Substitutions in a nanobody against ribosomal protein bL17

A leucine stood out from a helix in the middle of the site, a greasy spot just beyond an arginine-rich tail. It belonged to the target, bL17, a protein of the bacterial large ribosomal subunit. All structures and binding outcomes here were computed, and none was measured.

Target sequence: MARSRLRRVSGARKALLRSLVTALFQYGRITTTESKAKELRHVADKMISLAKRGDLHARRQAEAFIMDKAVTKKLFDETAKKYTERNGGYTRVLKLEARLGDNAPQAIIELVD

Starting nanobody: QVQLQESGGGLVQPGGSLRLSCAASGFIIGDYFMSWVRQAPGEGREWVSTILAGLRPGYYADSVKGRFTIARDNVKNTLYLLMDSLKSDDTAVYYCARSDNHTLDLHYWGQGTQVTVSS

Modelled complex:
Amino acid sequence: MARSRLRRVSGARKALLRSLVTALFQYGRITTTESKAKELRHVADKMISLAKRGDLHARRQAEAFIMDKAVTKKLFDETAKKYTERNGGYTRVLKLEARLGDNAPQAIIELVD
Amino acid sequence: QVQLQESGGGLVQPGGSLRLSCAASGFIIGDYFMSWVRQAPGEGREWVSTILAGLRPGYYADSVKGRFTIARDNVKNTLYLLMDSLKSDDTAVYYCARSDNHTLDLHYWGQGTQVTVSS
């Protein structure tokens, strides 16, 4: 009971992270908080590394995390090909002015061209 | 200042449909990640669905995918959960929630609305 309750709350956090990663690859850039953007960078690098491998196992791993199969297909067939000669540094984080009232640092995370 | 108020719950037969609403005040709903979370009696909270900021599609738990639709109306500043093909396992209190500005945690919650699926 309590363990199941705690795991389901953690599942919501993971679902938000998966949603943000899916949106990043779908749209190429998103706006979020600076701390969320830094967390996304690590996961995005992992997904691009899988796509650079390009084998069936890597695709299945990415599909298990990315919430949209069309987005995974684009990642493997198009996006990753931009990074054949690069080993890391696939995203950039651009800091924005903190919002008034809640003082949360905002940032844009985007795929490097 | 941030307030969320759910409505639209009720008693429905298996296979039926409901639309839940979440009226938001104190912020513009289209600028934030909004989620539905449910809690069955004696259970922990279960994430149901999330809609991201902007005009982006929703994301769903496997247990509800294909049956539930998350949507929002920016004019009314209201989040919706359209529930079709309801099952007894969908019986729960449904909460509307907004993420914190600083973390991925859901910080702002409504009071919840009861959905009961039984014959």

With each chain numbered sequentially, that leucine was target Leu16. The starting design, the first lead, covered its helix with framework and CDR residues, while CDR3 also reached target Ser35 and Lys36.

The first variant combined p.Leu52Ala in CDR2 with p.Asn101Gly and p.Thr103Ser in CDR3. Leu52 had rested on target Ser19 and Leu20, Asn101 on target Asp102 and Ala104, and Thr103 had made a backbone hydrogen bond to target Lys36. Predicted affinity fell sharply versus the starting design. No reliable pose emerged, and the loss could not be assigned to any one substitution.

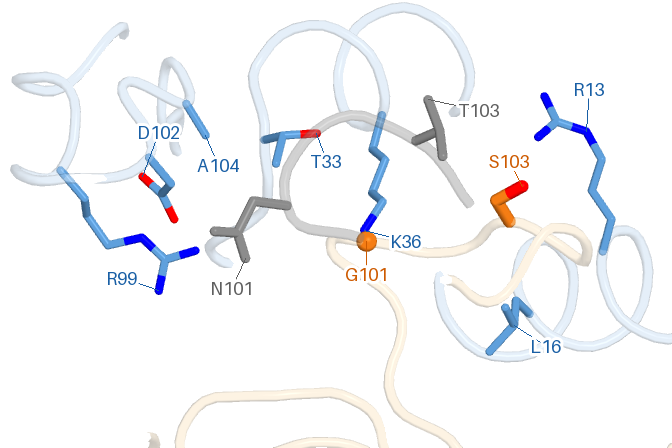
Substitutions p.Asn101Gly and p.Thr103Ser on the earlier pose, with old side chains gray, new ones orange, and target residues, including Lys36 and Asp102, blue. Here and below, any dashes link polar atoms that lie close in one sampled model; a bond that most other predictions lack is treated as absent in the text.

In CDR3, p.His102Asp replaced a histidine that lay against target Ala104 and made a backbone hydrogen bond to Ser35. Computationally, this variant bound favorably compared with the starting design, and it became the current lead. The aspartate only grazed target Ser35, but binder Tyr59 gained contact with target Ala23 and a hydrogen bond to Gln26, while binder Asn101 left target Ala104. An acid may have suited this basic target, although no new salt bridge appeared.

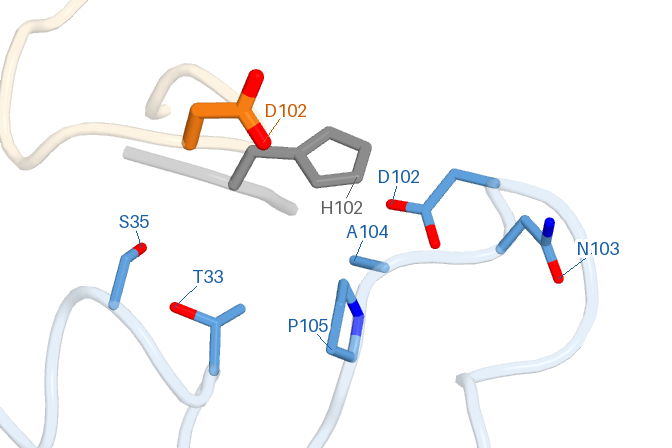
Substitution p.His102Asp beside target Thr33, Ser35 and Ala104.

Next door, p.Asn101Ile changed a residue that still touched target Asp102. It presumably made the binder far inferior to the current lead. The variant could not be placed with confidence; perhaps isoleucine fitted poorly in the surroundings this loop then had.

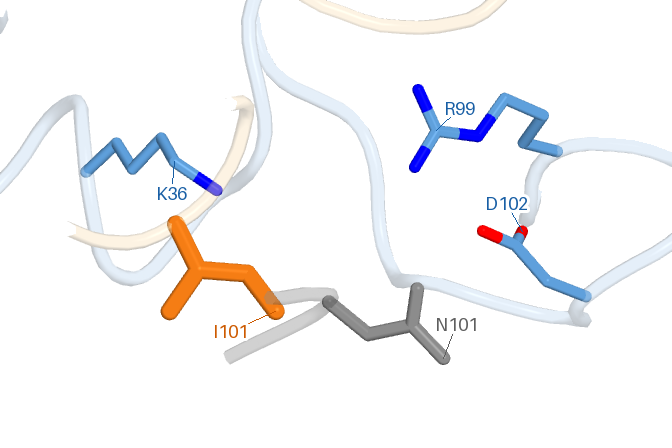
Substitution p.Asn101Ile on the earlier pose, near target Arg99 and Asp102.

The substitution p.Asp100Ile removed a CDR3 aspartate that by then had no consistent target contact. Predicted affinity was greatly diminished. There was no dependable pose, and the contacts did not explain the loss.

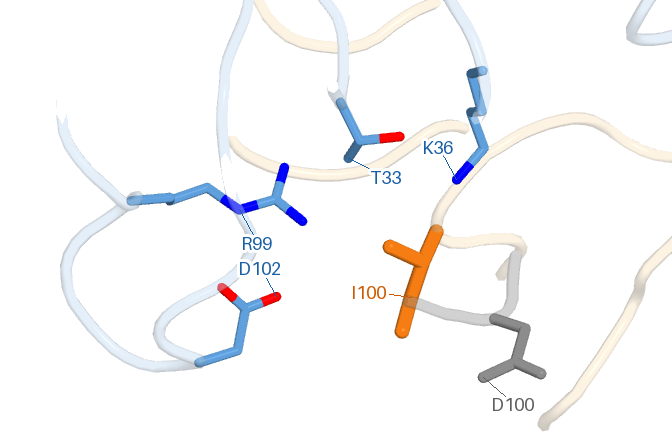
Substitution p.Asp100Ile on the earlier pose, near target Thr33 and Lys36.

In CDR2, p.Pro57Leu replaced a proline lying against target Tyr27. Computationally, the variant bound unfavorably compared with the current lead. Its placement was uncertain, but proline restricts the backbone and may have held this loop in shape.

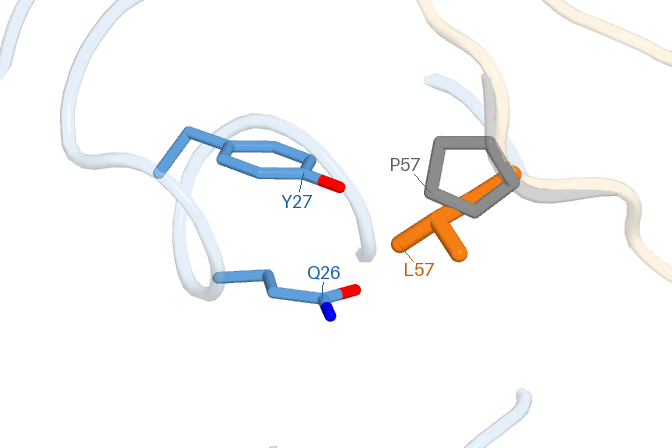
Substitution p.Pro57Leu beside target Gln26 and Tyr27.

With p.Leu106Asp, an acid replaced a CDR3 leucine that brushed target Val9, Ala12 and Leu16. This presumably left the binder much inferior to the current lead. No convincing complex formed, plausibly because a carboxylate would have shed water among nonpolar neighbours with nothing to pair with.

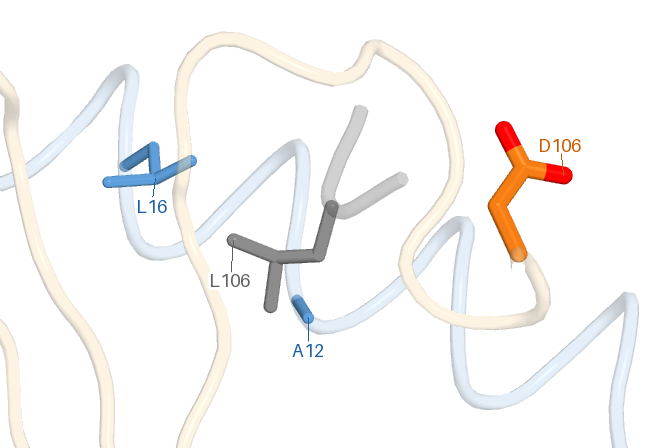
Substitution p.Leu106Asp on the earlier pose, near target Ala12 and Leu16.

The substitution p.Thr103Trp enlarged a CDR3 residue in light contact with target Lys36. Modelled affinity dropped steeply. The binding mode was unresolved, though the loop may have depended on a small polar side chain here.

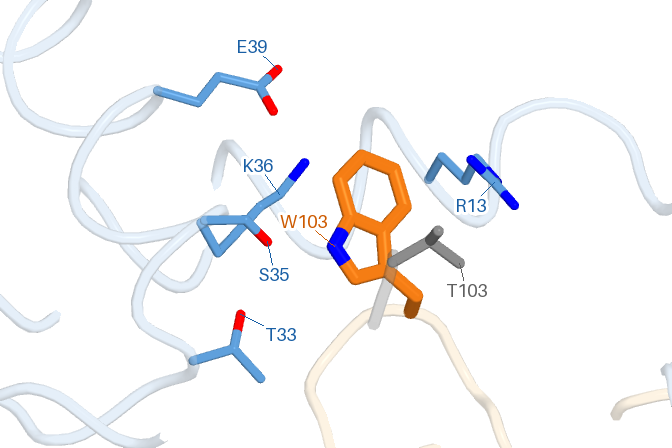
Substitution p.Thr103Trp beside target Arg13, Lys36 and Glu39.

In p.Leu104Arg, arginine replaced a CDR3 leucine nestled among target Arg13, Leu16, Leu17, Leu20 and Lys36. Computationally, this variant bound very unfavorably compared with the current lead. It had no trustworthy pose. A pocket lined with leucines and rimmed with positive charge probably opposed arginine on both grounds.

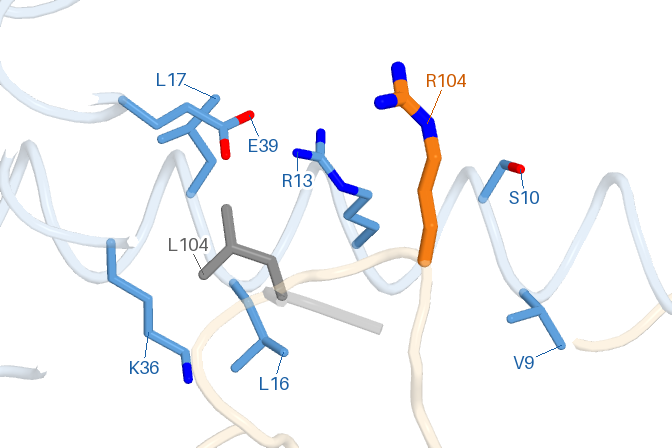
Substitution p.Leu104Arg on the earlier pose, near target Arg13, Leu17 and Lys36.

Another CDR3 variant joined p.Ser99Arg, p.Asn101His and p.Thr103Gln. Ser99 had grazed target Leu16, Asn101 had leaned on target Asp102, and Thr103 had skimmed target Lys36. Together the substitutions presumably made the binder far inferior to the current lead. No clear pose was found. Arginine beside target Leu16 was a plausible cause, but it was never tested alone.

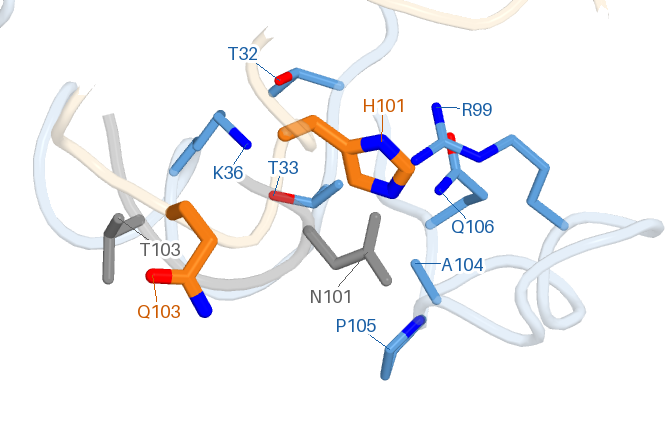
Substitutions p.Asn101His and p.Thr103Gln on the earlier pose, near target Thr33 and Lys36.

The CDR2 substitution p.Thr50Ser took a methyl group from a threonine seated on target Leu16. Predicted affinity fell far below that of the current lead. The variant found no settled position, suggesting that the methyl had supplied important packing or steadied the local backbone.

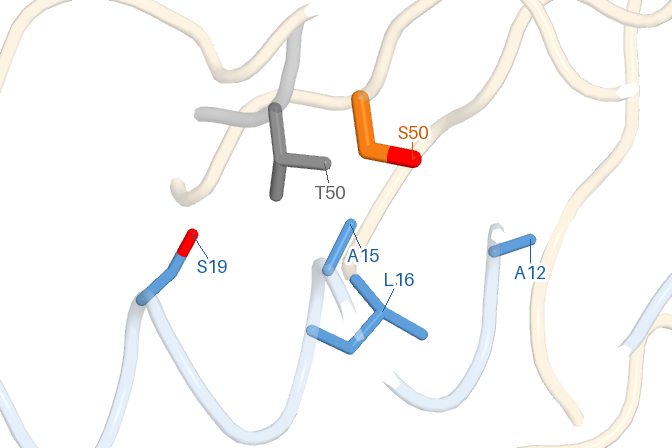
Substitution p.Thr50Ser beside target Ala15, Leu16 and Ser19.

Also in CDR2, p.Tyr59Pro replaced a tyrosine that lay along target Ser19, Thr22 and Ala23 and hydrogen-bonded to Gln26. Computationally, the variant bound much less favorably than the current lead. No reliable geometry emerged. Proline offered neither the aromatic ring nor the hydroxyl, and it may also have distorted the backbone.

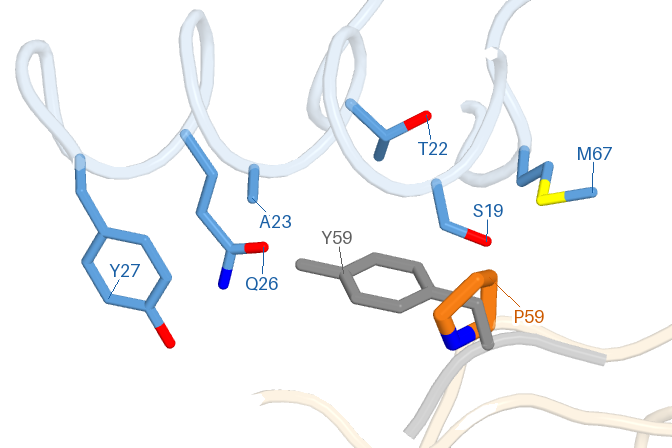
Substitution p.Tyr59Pro on the earlier pose, near target Ser19, Thr22 and Gln26.

The next variant carried p.Asp31Gln in CDR1 with p.Thr103Glu and p.Leu104Arg. Asp31 had made a backbone hydrogen bond to target Arg99, Thr103 had brushed target Lys36, and Leu104 had filled the leucine-lined pocket. The combination was presumably much inferior to the current lead. Its pose was undetermined. Since p.Leu104Arg alone had been so damaging, little could be inferred about the other two.

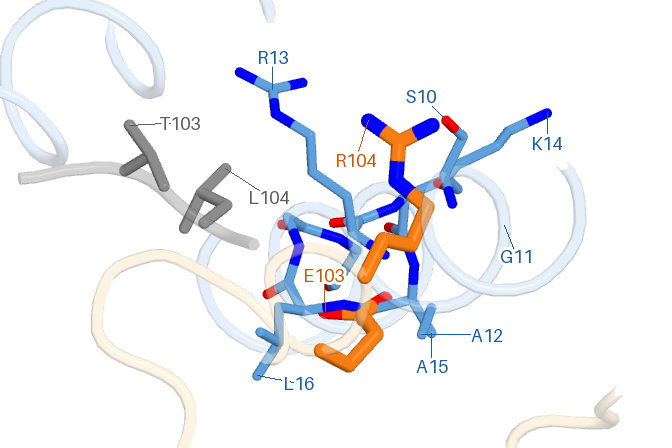
Substitutions p.Leu104Arg and p.Thr103Glu on the earlier pose, near target Arg13, Leu16 and Leu17.

With p.Ser99Val, a branched hydrocarbon replaced the CDR3 serine that just reached target Leu16. Predicted affinity improved, and this variant, retaining p.His102Asp, became the current lead. Valine now sat firmly against target Leu16, probably burying more of its nonpolar surface. Binder Asp102 also gained contact with target Ala104, and framework Trp109 with target Arg7, while binder Asp31 lost its bond to target Arg99.

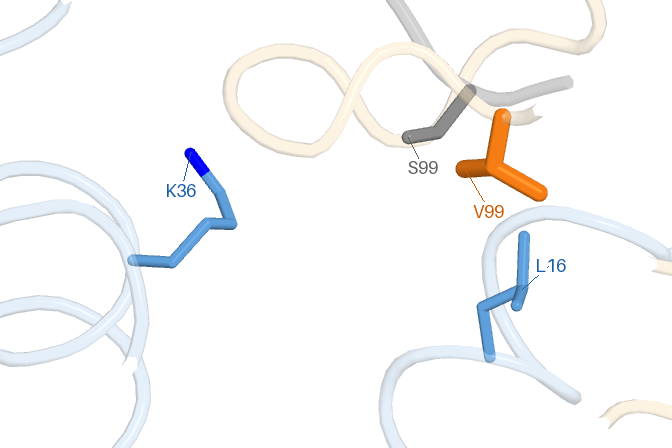
Substitution p.Ser99Val beside target Leu16 and Lys36.

Then came p.Asn101Asp, p.Leu104Trp and p.Tyr108Asn, all in CDR3. In the current lead, Asn101 touched target Arg99, Leu104 occupied its pocket, and Tyr108 grazed target Ala2. Computationally, the variant bound far less favorably. Asp101 formed a salt bridge with target Arg99, touched Thr33 and made a backbone hydrogen bond to Lys36, and Trp104 kept the pocket contacts. However, Asn108 had no lasting partner, binder Asp102 lost its hydrogen bond and packing with target Thr33, and binder Trp109 left target Arg7. Those losses, or crowding by tryptophan, may have outweighed the salt bridge.

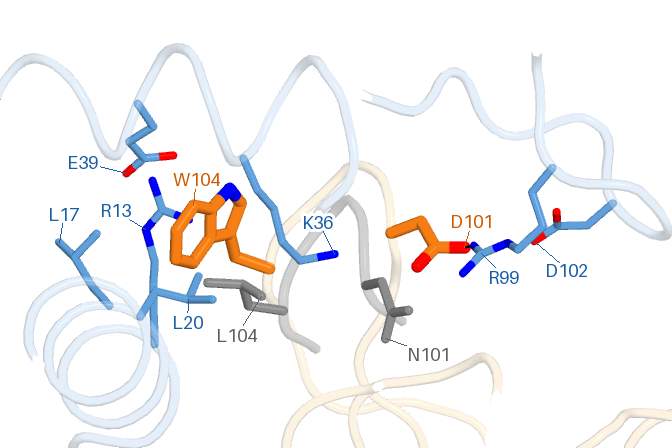
Substitutions p.Leu104Trp and p.Asn101Asp beside target Leu17, Lys36 and Arg99.

The substitution p.Thr103Val exchanged a hydroxyl for a methyl on a residue that now made a backbone hydrogen bond to target Arg13. It presumably made the binder far inferior to the current lead. No credible pose remained. Because valine nearly matches threonine in shape, the hydroxyl probably mattered, perhaps within the loop, though the contacts did not show how.

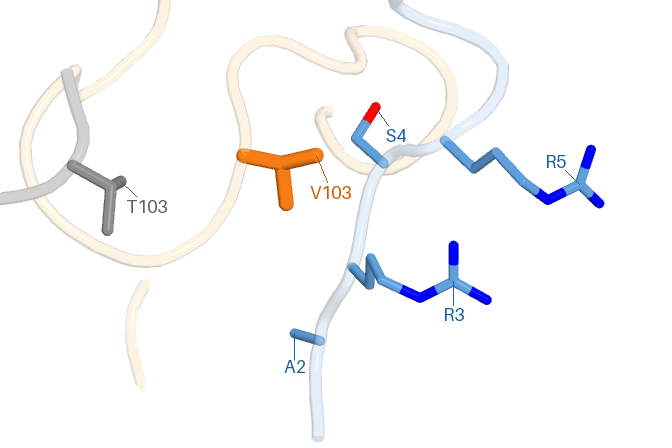
Substitution p.Thr103Val on the earlier pose, with target Arg3, Ser4 and Arg5.

In p.Asn101Leu, leucine replaced the asparagine resting on target Arg99. Predicted affinity diminished versus the current lead. The leucine settled on target Thr33 while binder Asp102 lost its packing there, so it may have displaced a useful neighbour.

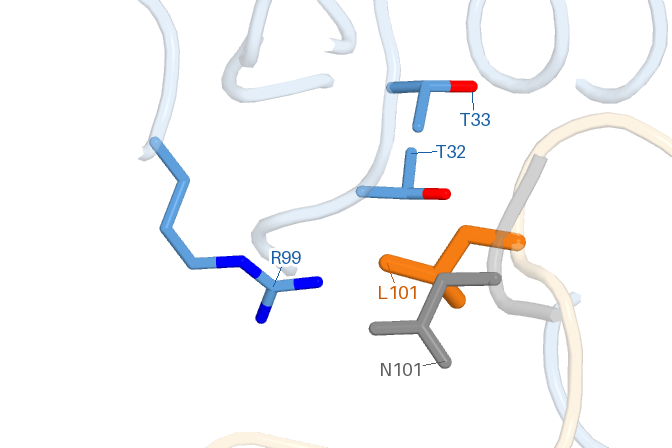
Substitution p.Asn101Leu beside target Thr32, Thr33 and Arg99.

The substitution p.Leu104Val shortened the side chain lying among target Arg13, Leu16, Leu17, Leu20 and Lys36. Computationally, this variant bound unfavorably compared with the current lead. Valine reached only Arg13, apparently too short to fill the pocket. Binder Tyr32 picked up target Arg99, and binder Phe33 met target Leu16 and Thr32, but binder Thr50 lost target Leu16 and binder Asp102 let go of target Thr33.

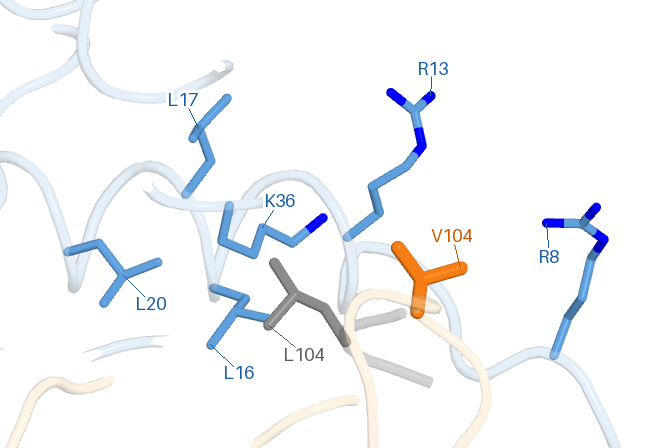
Substitution p.Leu104Val beside target Arg13, Leu16, Leu17 and Leu20.

Another variant combined p.Tyr32Ala and p.Phe33Thr in CDR1 with p.Asn101Ile. Tyr32 had skimmed target Arg99 and Gly101, Phe33 had covered target Leu20, and Asn101 had touched target Arg99. The set presumably made the binder superior to the current lead, and it was kept. Neither smaller CDR1 residue held a steady contact, while Ile101 took over target Leu20, which binder Leu104 no longer touched. Binder His107 gained packing and a hydrogen bond with target Ser4, and binder Tyr108 paired backbone to backbone with target Arg5, although binder Trp109 left target Arg7. Since p.Asn101Ile alone had fared badly in an earlier lead, removing the aromatic rings may have opened its way to Leu20, but no variant isolated that effect.

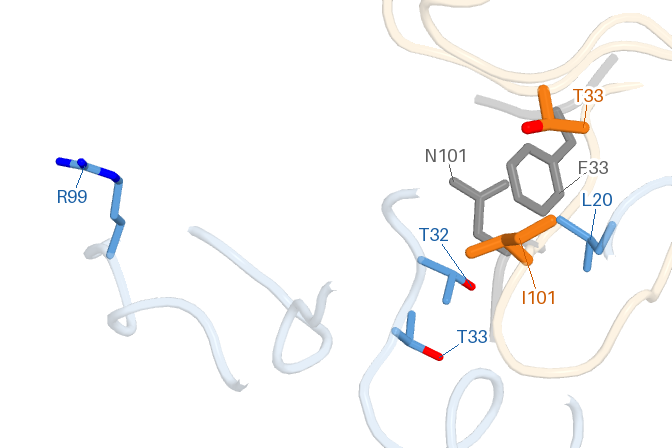
Substitutions p.Asn101Ile and p.Phe33Thr beside target Leu20, Thr32 and Thr33.

That variant was the best overall, carrying p.Tyr32Ala, p.Phe33Thr, p.Ser99Val, p.Asn101Ile and p.His102Asp. It was predicted to bind far better than the starting design, with moderate confidence in the modelled interface.

Final nanobody: QVQLQESGGGLVQPGGSLRLSCAASGFIIGDATMSWVRQAPGEGREWVSTILAGLRPGYYADSVKGRFTIARDNVKNTLYLLMDSLKSDDTAVYYCARVDIDTLDLHYWGQGTQVTVSS

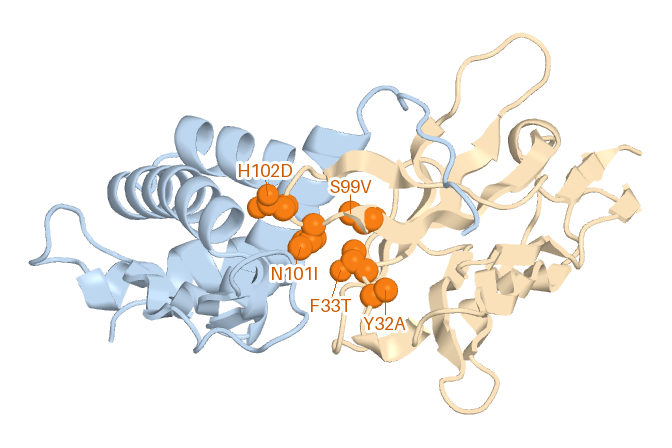
The whole final complex, with the target pale blue, the binder pale orange, and side chains that differ from the start as orange spheres.

For this target, the predictions favored a closely fitted nonpolar surface over the helix bearing Leu16, Leu17 and Leu20. On the binder, that meant Thr50 and Val99 against target Leu16, a leucine at 104 to fill the pocket, Leu52 on target Leu20, and Leu106 by target Val9. Isoleucine at binder position 101 was favored only in a design that also had Val99 and smaller residues at 32 and 33.

Around that core, the preferred design placed Pro57 on target Tyr27, used Tyr59 and Asp102 to hydrogen-bond to target Gln26 and Thr33 respectively, and laid His107 and Tyr108 along the target's amino-terminal tail. The predictions also favored keeping binder Asp100 and Thr103, despite their sparse contacts. They disfavored charge at binder positions 104 and 106, shorter side chains at 50 and 104, proline at 59, and hydrophobic replacements at 100 and 103.